Side-chain changes in a nanobody designed against FliT

The starting design was a 119-residue nanobody (VHH) that lay across the helices of its target, the flagellar protein FliT from Oxalobacteraceae.

Target sequence: MTSSDVIALYEHIAGLSSQMLAAARANDWASLSMLEQECAEHSRAVESNPLPPLSGADRMRKIALITQILATDRQITEITEPWMARLAEINQRTAAPQELAAH

Starting nanobody: EVQLVESGGGVVQPGGSLRLSCAASGFNLSGYQMSWVRQAPGKGPEWVSRIGRFSGTTYYADSVKGRFTISRDNSKNTLYLQMNSLRPEDTALYYCARNLLLGRIEESSSQGTLVTVSS

A model of the two together, with the target as the first chain:
């Protein structure tokens, strides 16, 4: 990947994370699930070595994008974690048998 | 306080199976992406697997794909790693961690669970 390809990838992930935050604020679970999958696919591309070393302005831009993405992730978690915990609690109380058992 | 406790490790022959568990306390597992990471003796950490928080989509390192399965039981607040067809190169300390976006692993004070694959 080139330096500009690396920056474009981080910018795309930052855009997806912003859309995830908007979906979390709107209680739009379907969009949130779809956006998480898209974000994870592009994050694997970032995780997959080798990425070219960046220097100068490109390195500073990468750091700024990473900082933004991680801060956005914390905001998404703050909105969604209490809701996910409440949903899990409700499911425990309804104690329904698993449909996939032998039938 | 956020706590992760791994278990299920042990000594097993090549081709064997183990199931690792990671019990979470101080937070709800369902709200986080989670990863398994391993560290072989004298080597750096290697990411093994990840499970998404909203979609439940699973991801694997190429070295374990088809042999390992990550899962979680939100009602027990527990993450699992089913390891089949174990090889000597799978010998490592295994630990779980919360996974941030960009594949970044949140630092953890967990002790991990040792898996030794040896004939």
């Amino acid at each position: 990947m080139t330096s500009s390809d690396v920056i474009a990838l981080y910018e795309h992930i930052a855009g997806l994370s912003s859309q995830m935050l908007a979906a979390a604020r709107a209680n739009d679970w379907a969009s949130l699930s779809m956006l998480e999958q898209e974000c994870a696919e592009h994050s694997r591309a970032v995780e997959s070595n080798p990425l070219p070393p960046l220097s100068g302005a490109d390195r500073m831009r990468k750091i700024a994008l990473i900082t933004q993405i991680l801060a956005t992730d914390r905001q998404i978690t703050e909105i969604t974690e209490p809701w996910m915990a409440r949903l899990a609690e409700i499911n425990q109380r309804t104690a329904a048998p698993q449909e996939l058992a032998a039938h | 306080e956020v706590q992760l406790v791994e278990s299920g490790g042990g000594v097993v022959q090549p081709g064997g199976s183990l199931r690792l568990s990671c019990a979470a306390s101080g937070f709800n597992l369902s709200g986080y992406q989670m990863s398994w990471v391993r560290q072989a003796p004298g080597k750096g950490p290697e990411w093994v697997s990840r499970i998404g928080r909203f979609s439940g989509t699973t991801y694997y390192a190429d070295s374990v794909k088809g042999r390992f399965t990550i899962s979680r039981d939100n009602s027990k607040n527990t993450l699992y790693l089913q390891m089949n067809s174990l090889r000597p190169e799978d010998t490592a300390l295994y630990y779980c961690a919360r996974n941030l976006l960009l594949g970044r692993i949140e630092e953890s004070s967990s002790q991990g669970t040792l898996v030794t694959v040896s004939s």

All structures and effects on binding described here are a prediction model's estimates, presumably reasonable but never measured. Residues are numbered sequentially along each chain, not by an antibody scheme.

The nanobody's Phe54 sat among FliT Met20, Trp29, Leu32 and Ile76, while its Arg53 formed salt bridges with FliT Glu36 and Asp73. Binder Leu100, Leu101 and Leu102 covered a largely hydrophobic patch that included FliT Tyr10, Ile13, Ile66, Ile69 and Leu70, and binder Asn28, Ser30 and Tyr32 followed the target from Thr77 to Ala85. Each mutant was made from, and compared with, the best nanobody so far, called the template.

1. The change Arg53Phe weakened the modelled interaction. Besides its salt bridges, the arginine had made a hydrogen bond to FliT Thr77 and a backbone hydrogen bond with FliT Glu36. A phenyl ring offers neither charge nor polar groups, so it probably suited this acidic site poorly, although the mutant could not be placed reliably enough to read its contacts.

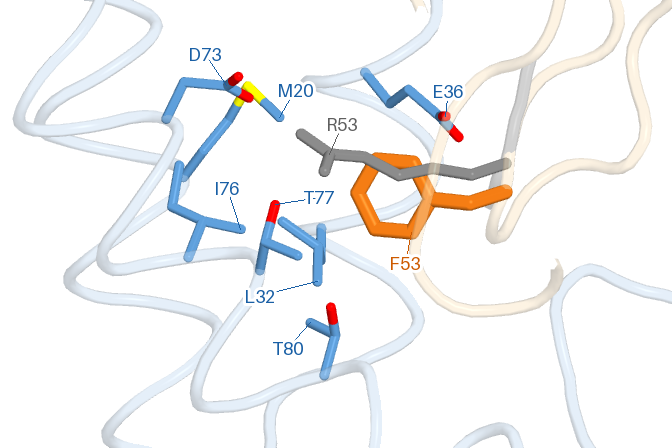
Arg53Phe near FliT Glu36, Asp73 and Thr77, with the old side chain in gray, the new one in orange and target residues in blue. Each close-up shows one of several predicted models, with close polar atoms joined by dashes; only those that persist from model to model count as bonds in the text.

2. Together, Gly52Leu and Arg104Phe were expected to enhance affinity greatly. Glycine had scarcely reached FliT Glu36, whereas leucine rested against FliT Glu36, Gln37 and Ala40. Phenylalanine kept the arginine's contact with FliT Ile66 and extended it to Leu70. Elsewhere, binder Arg50 no longer lay near the like charge of FliT Arg44, though binder Arg53 lost its salt bridge to FliT Glu36. Added nonpolar packing was a likely cause, but the gain could not be assigned to either change alone. This mutant became the template.

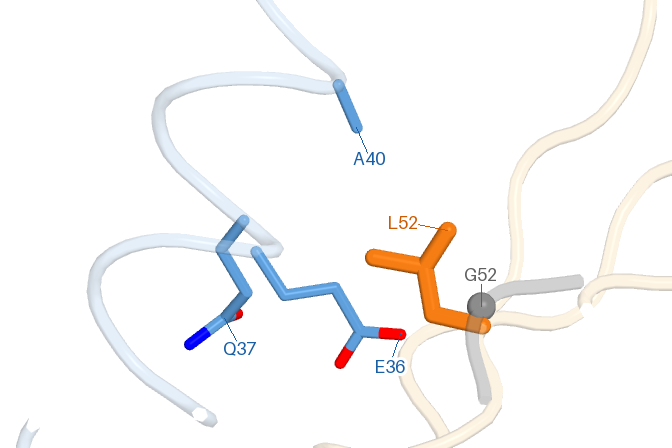
Gly52Leu beside FliT Glu36, Gln37 and Ala40.

3. With Leu52Lys and Leu100His, the modelled interaction became much weaker. Lysine still touched FliT Glu36 and Ala40 but not Gln37, and histidine took over the leucine's contact with FliT Leu70. Binder Thr57 and Tyr59 also lost packing along the target from Gln37 to Glu41. Lysine may have supported this stretch less well than leucine, despite the acidic residues nearby, but the histidine could also have contributed.

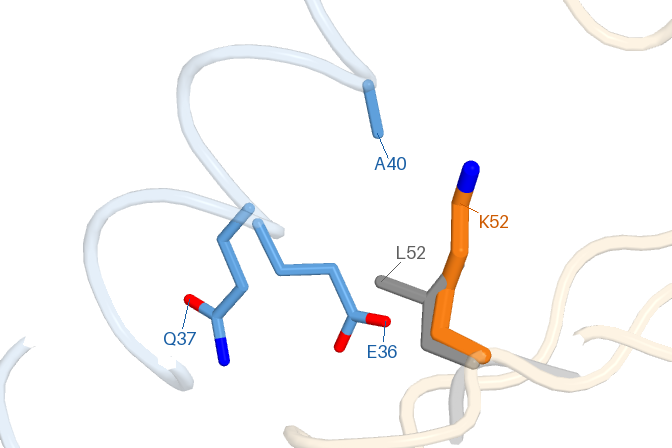
Leu52Lys with FliT Glu36, Gln37 and Ala40.

4. Combining Gln33Lys with Phe54Leu was expected to reduce affinity sharply. Lysine formed a salt bridge with FliT Asp73, whereas glutamine had only grazed FliT Glu36. However, the nanobody shifted on the target, and its Leu54 lay against FliT Thr77 and Glu81, away from the hydrophobic pocket that had held phenylalanine. Binder Arg53 also lost its own bridge to FliT Asp73. The new charge pair apparently could not offset the rearrangement, which either change might have caused.

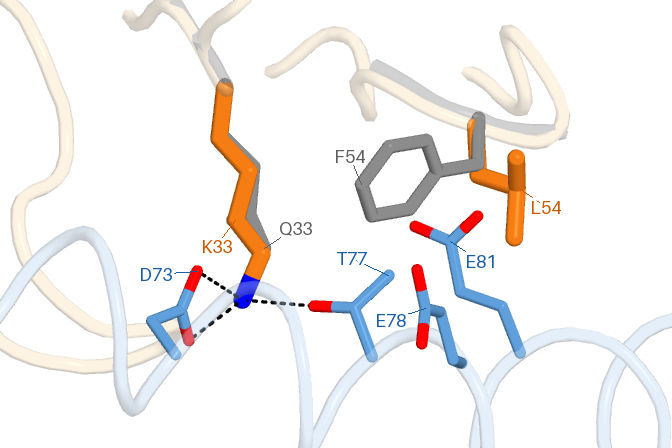
Phe54Leu and Gln33Lys near FliT Asp73, Thr77, Glu78 and Glu81, with the old binder overlaid on the new pose.

5. Arg50Lys left the predicted affinity about the same. The arginine's salt bridge with FliT Glu47 disappeared, and the shorter lysine merely brushed FliT Ala40 and Arg44. That bridge therefore seemed to add little, as is common when water competes for the charged groups. The template kept arginine.

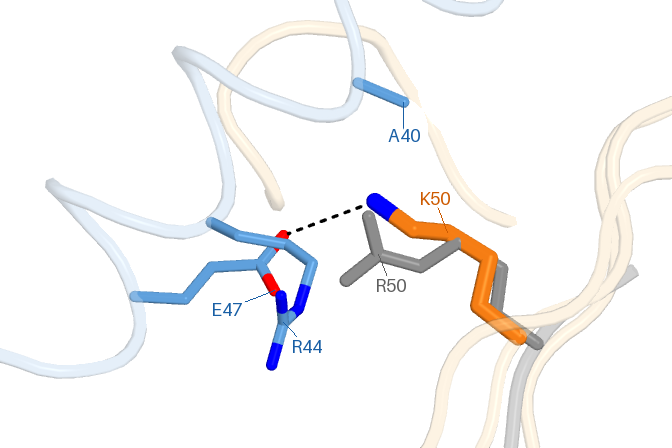
Arg50Lys alongside FliT Ala40, Arg44 and Glu47.

6. The modelled interaction grew stronger with Leu100Asp. Aspartate touched FliT Leu70, as leucine had, so its own contacts did not explain the result. Around it, binder Leu101 exchanged FliT Ile69 for Ser17 and Met20, binder Leu102 gained FliT Leu70, and binder Phe104 lost its packing against FliT Ile66 and Leu70. The loop may have settled in a way that seated the remaining leucines better. Asp100 was carried forward.

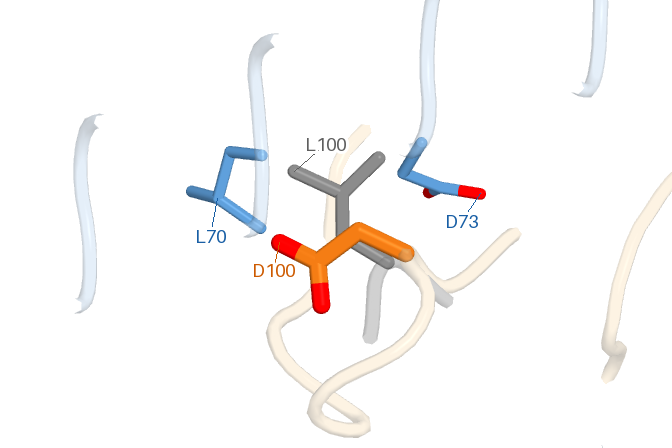
Leu100Asp next to FliT Leu70 and Asp73.

7. The pair Gly31Phe and Arg53Asn greatly weakened the modelled interaction. Phenylalanine reached FliT Met84, Ala85 and Ala88 from a position where glycine had made little contact, but binder Asn28 and Tyr32 lost contacts with FliT Glu81. Asparagine preserved the backbone hydrogen bond with FliT Glu36 while giving up the arginine's links to FliT Asp73 and Thr77. Crowding at position 31 and a short, neutral side chain at 53 were both plausible causes.

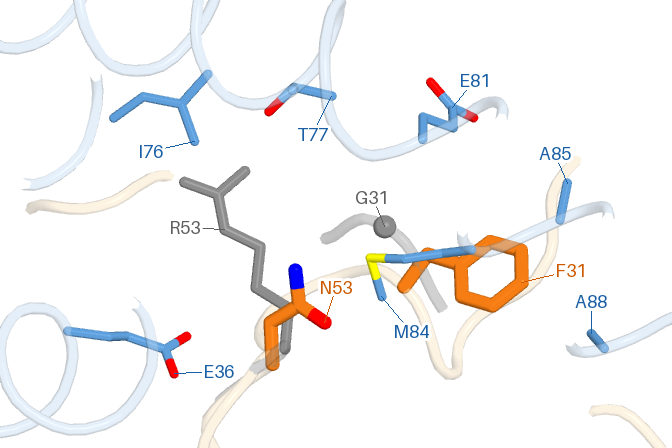
Arg53Asn and Gly31Phe with FliT Glu36, Thr77, Glu81, Met84, Ala85 and Ala88.

8. Ser30Met and Tyr59Leu, made together, had no appreciable effect on expected affinity. Methionine lost the serine's hydrogen bond to the backbone of FliT Met84, but stayed against that residue and reached FliT Ala88. Leucine made only glancing contact where tyrosine had covered FliT Ala40, Glu41 and Arg44. Either the lost contacts mattered little or the changes offset each other, and neither change was kept.

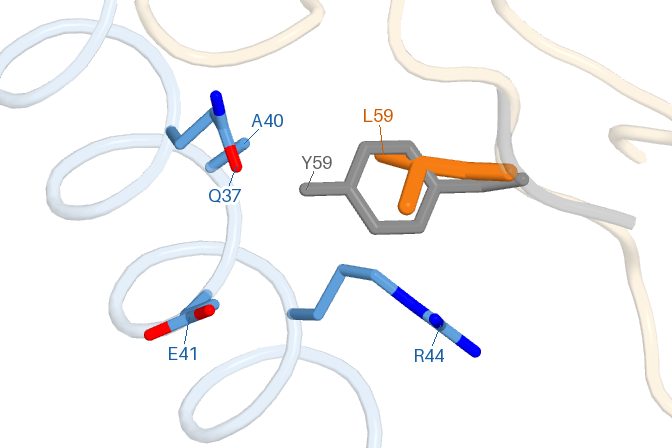
Tyr59Leu near FliT Gln37, Ala40, Glu41 and Arg44.

9. After Thr57Tyr, the modelled interaction was essentially unchanged. Tyrosine still leaned on FliT Gln37 but lacked the threonine's hydrogen bond to it, and binder Ser55 lost a hydrogen bond to FliT Glu36. The site appeared to have room for a ring without rewarding one, and threonine stayed.

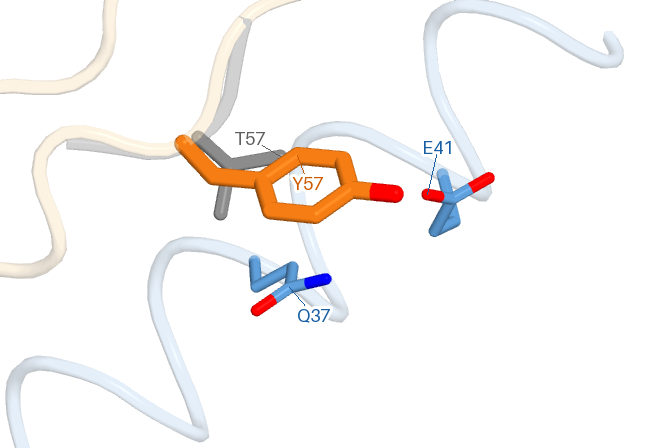
Thr57Tyr beside FliT Gln37 and Glu41.

10. Asn28Thr was expected to enhance affinity. Threonine retained the backbone hydrogen bond with FliT Glu81 and the packing against FliT Glu81 and Ala85, and it added a contact with FliT Met84. Its methyl-bearing side chain probably suited the nonpolar methionine better than an amide did. Although binder Ser55 again lost a hydrogen bond to FliT Glu36, this mutant became the template.

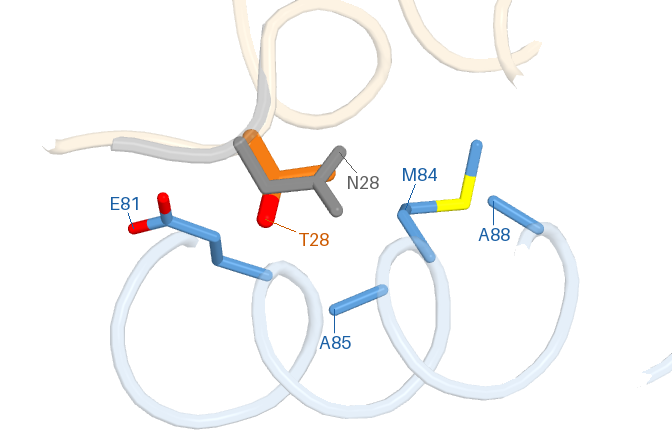
Asn28Thr with FliT Glu81, Met84, Ala85 and Ala88.

11. Leu102Glu made the modelled interaction weaker. Leucine had nestled among FliT Tyr10, Ile13, Ile66, Ile69 and Leu70, and glutamate no longer engaged Ile66 or Leu70 in that cluster. Besides the lost packing, a likely cost was stripping water from a carboxylate in a nonpolar site with no positive partner.

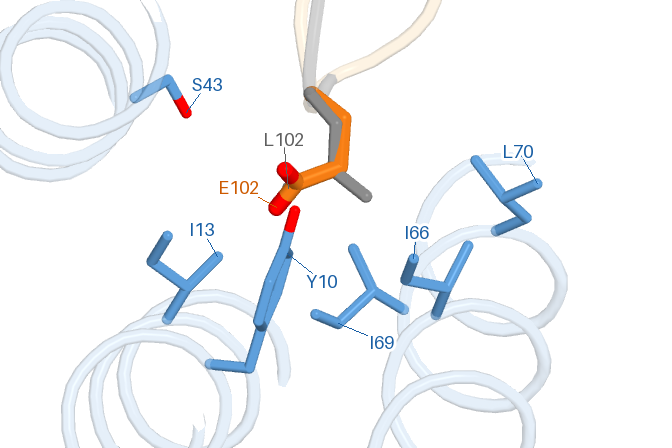
Leu102Glu among FliT Tyr10, Ile13, Ile66, Ile69 and Leu70.

12. With Phe54Ser, expected affinity fell steeply. Serine kept the backbone hydrogen bonds with FliT Ser33 and Glu36 and added a hydrogen bond to the latter. Its packing, however, was confined to FliT Leu32, whereas the ring had also reached target residues such as Met20, Trp29, Ile76 and Thr80. Because this change was made alone, it pointed directly to the value of filling the pocket, for which an extra polar contact seemed a poor substitute.

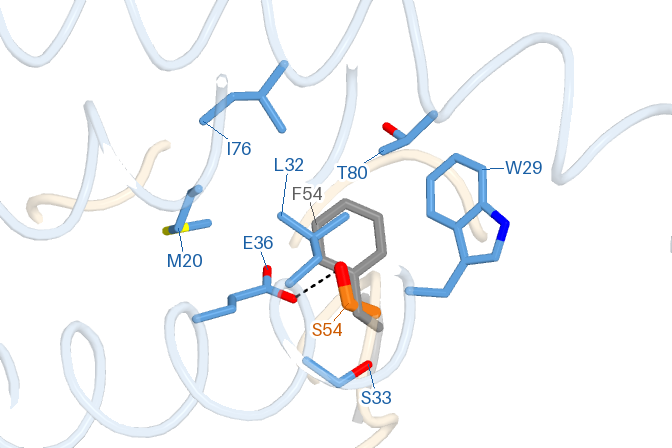
Phe54Ser with FliT Met20, Trp29, Leu32, Ser33, Glu36, Ile76 and Thr80.

13. Ser55Thr was about neutral for the modelled interaction. Threonine lay against FliT Ser33, as serine had, but lacked the backbone hydrogen bond with FliT Glu36. Binder Gln33 gained a hydrogen bond to that glutamate, and binder Phe54 traded FliT Met20 for Met84. These adjustments may have balanced out, and serine was retained.

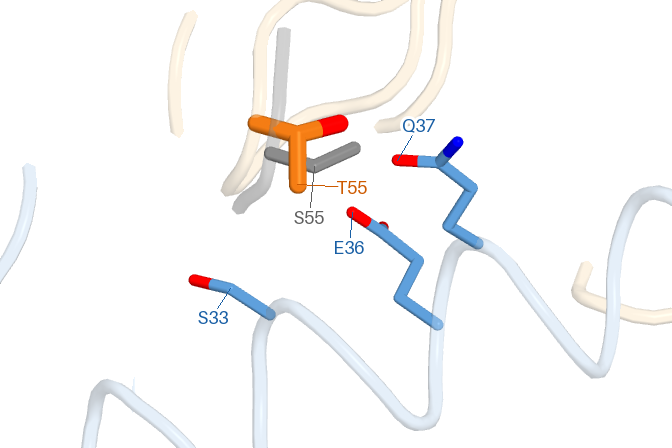
Ser55Thr next to FliT Ser33, Glu36 and Gln37.

14. The Arg53Lys mutant roughly matched the template in predicted affinity. Lysine kept the backbone hydrogen bond with FliT Glu36 and the hydrogen bond to FliT Thr77, but formed neither of the arginine's salt bridges. Binder Glu106 also ceased to lie near the like charge of FliT Asp73, which may have compensated. Taken with the phenylalanine and asparagine mutants, this suggested that a long, basic hydrogen-bond donor mattered more than any particular bridge. Arginine remained in place.

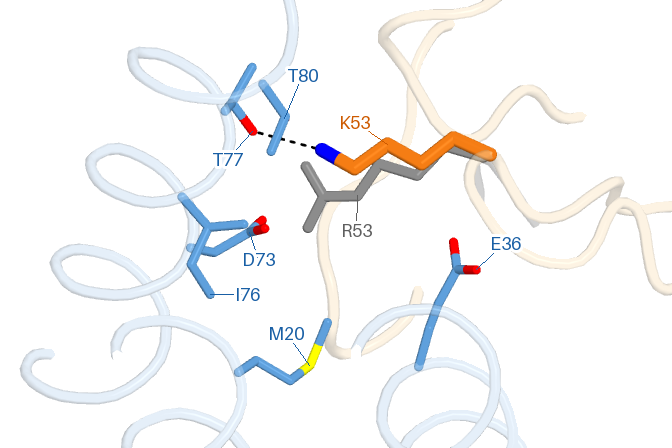
Arg53Lys near FliT Glu36, Asp73 and Thr77.

15. Gly31Met was expected to reduce affinity. Glycine had only skimmed the target, and methionine pressed against FliT Glu81 and Met84. Meanwhile, binder Thr28 lost its backbone hydrogen bond with FliT Glu81 and its packing against FliT Glu81 and Ala85. The same bond had disappeared in the mutant containing Gly31Phe, so a bulky side chain here probably made its contacts at a neighbor's expense.

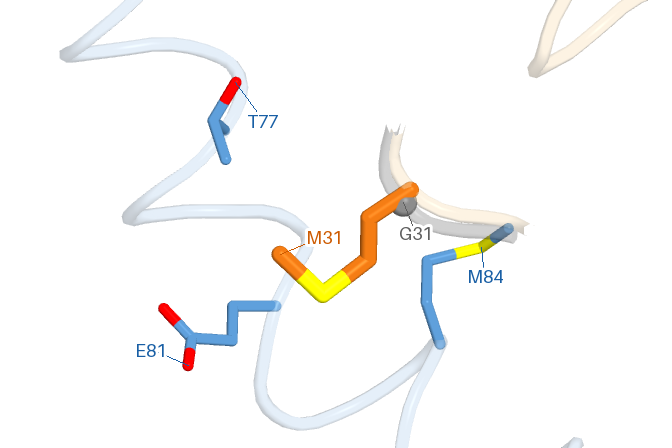
Gly31Met alongside FliT Thr77, Glu81 and Met84.

16. With Tyr59His, the modelled interaction held about steady. Tyrosine had spanned FliT Ala40, Glu41 and Arg44, hydrogen-bonding to the glutamate, whereas histidine packed against and hydrogen-bonded to the arginine alone. Binder Arg50 lost its bridge to FliT Glu47 and came close to the like charge of FliT Arg44. As in the mutants containing Arg50Lys and Tyr59Leu, this region seemed to accept several arrangements. The change was not kept.

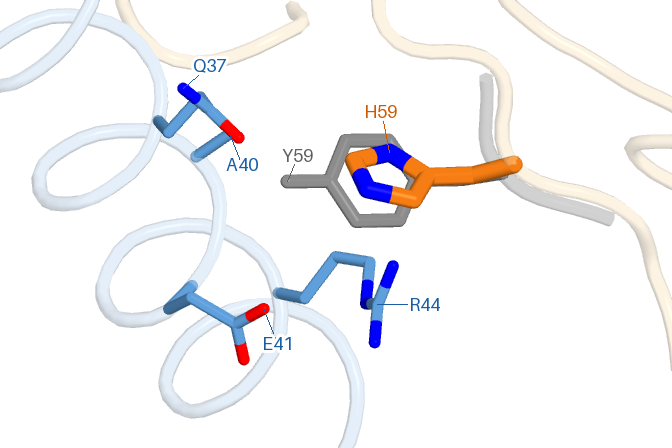
Tyr59His with FliT Gln37, Ala40, Glu41 and Arg44.

The best design of the series was mutant 10, which carried Asn28Thr, Gly52Leu, Leu100Asp and Arg104Phe. Its interface was predicted with confidence, and its modelled interaction was much stronger than that of the starting design.

Final nanobody: EVQLVESGGGVVQPGGSLRLSCAASGFTLSGYQMSWVRQAPGKGPEWVSRILRFSGTTYYADSVKGRFTISRDNSKNTLYLQMNSLRPEDTALYYCARNDLLGFIEESSSQGTLVTVSS

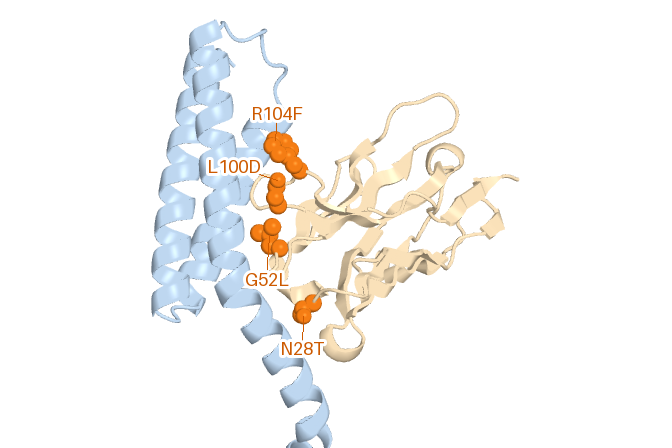
The final complex, with FliT in pale blue, the nanobody in pale orange and the side chains that differ from the start as orange spheres.

Against FliT, the predictions favored hydrophobic anchors on either side of a basic residue. Binder position 54 called for a large nonpolar side chain, phenylalanine being the best tried, in the pocket of FliT Met20, Trp29, Leu32 and Ile76. Binder position 102 favored leucine against the cluster around FliT Tyr10 and Ile69, and position 53 accepted arginine or lysine near FliT Glu36, Asp73 and Thr77. Around these, the preferred binder had threonine at 28, glycine at 31 and aspartate at 100. Leucine at 52 and phenylalanine at 104 were favored as a pair, though only the leucine still packed against the target in the final model.

Binder positions 30, 50, 55, 57 and 59 tolerated the changes tried, with no predicted gain. The predictions argued against shrinking the side chain at 54, putting a negative charge at 102, replacing the basic residue at 53 with an aromatic one, or adding bulk at 31. Lysine at 52 or 33 and histidine at 100 were also suspect, but each was seen only alongside another change.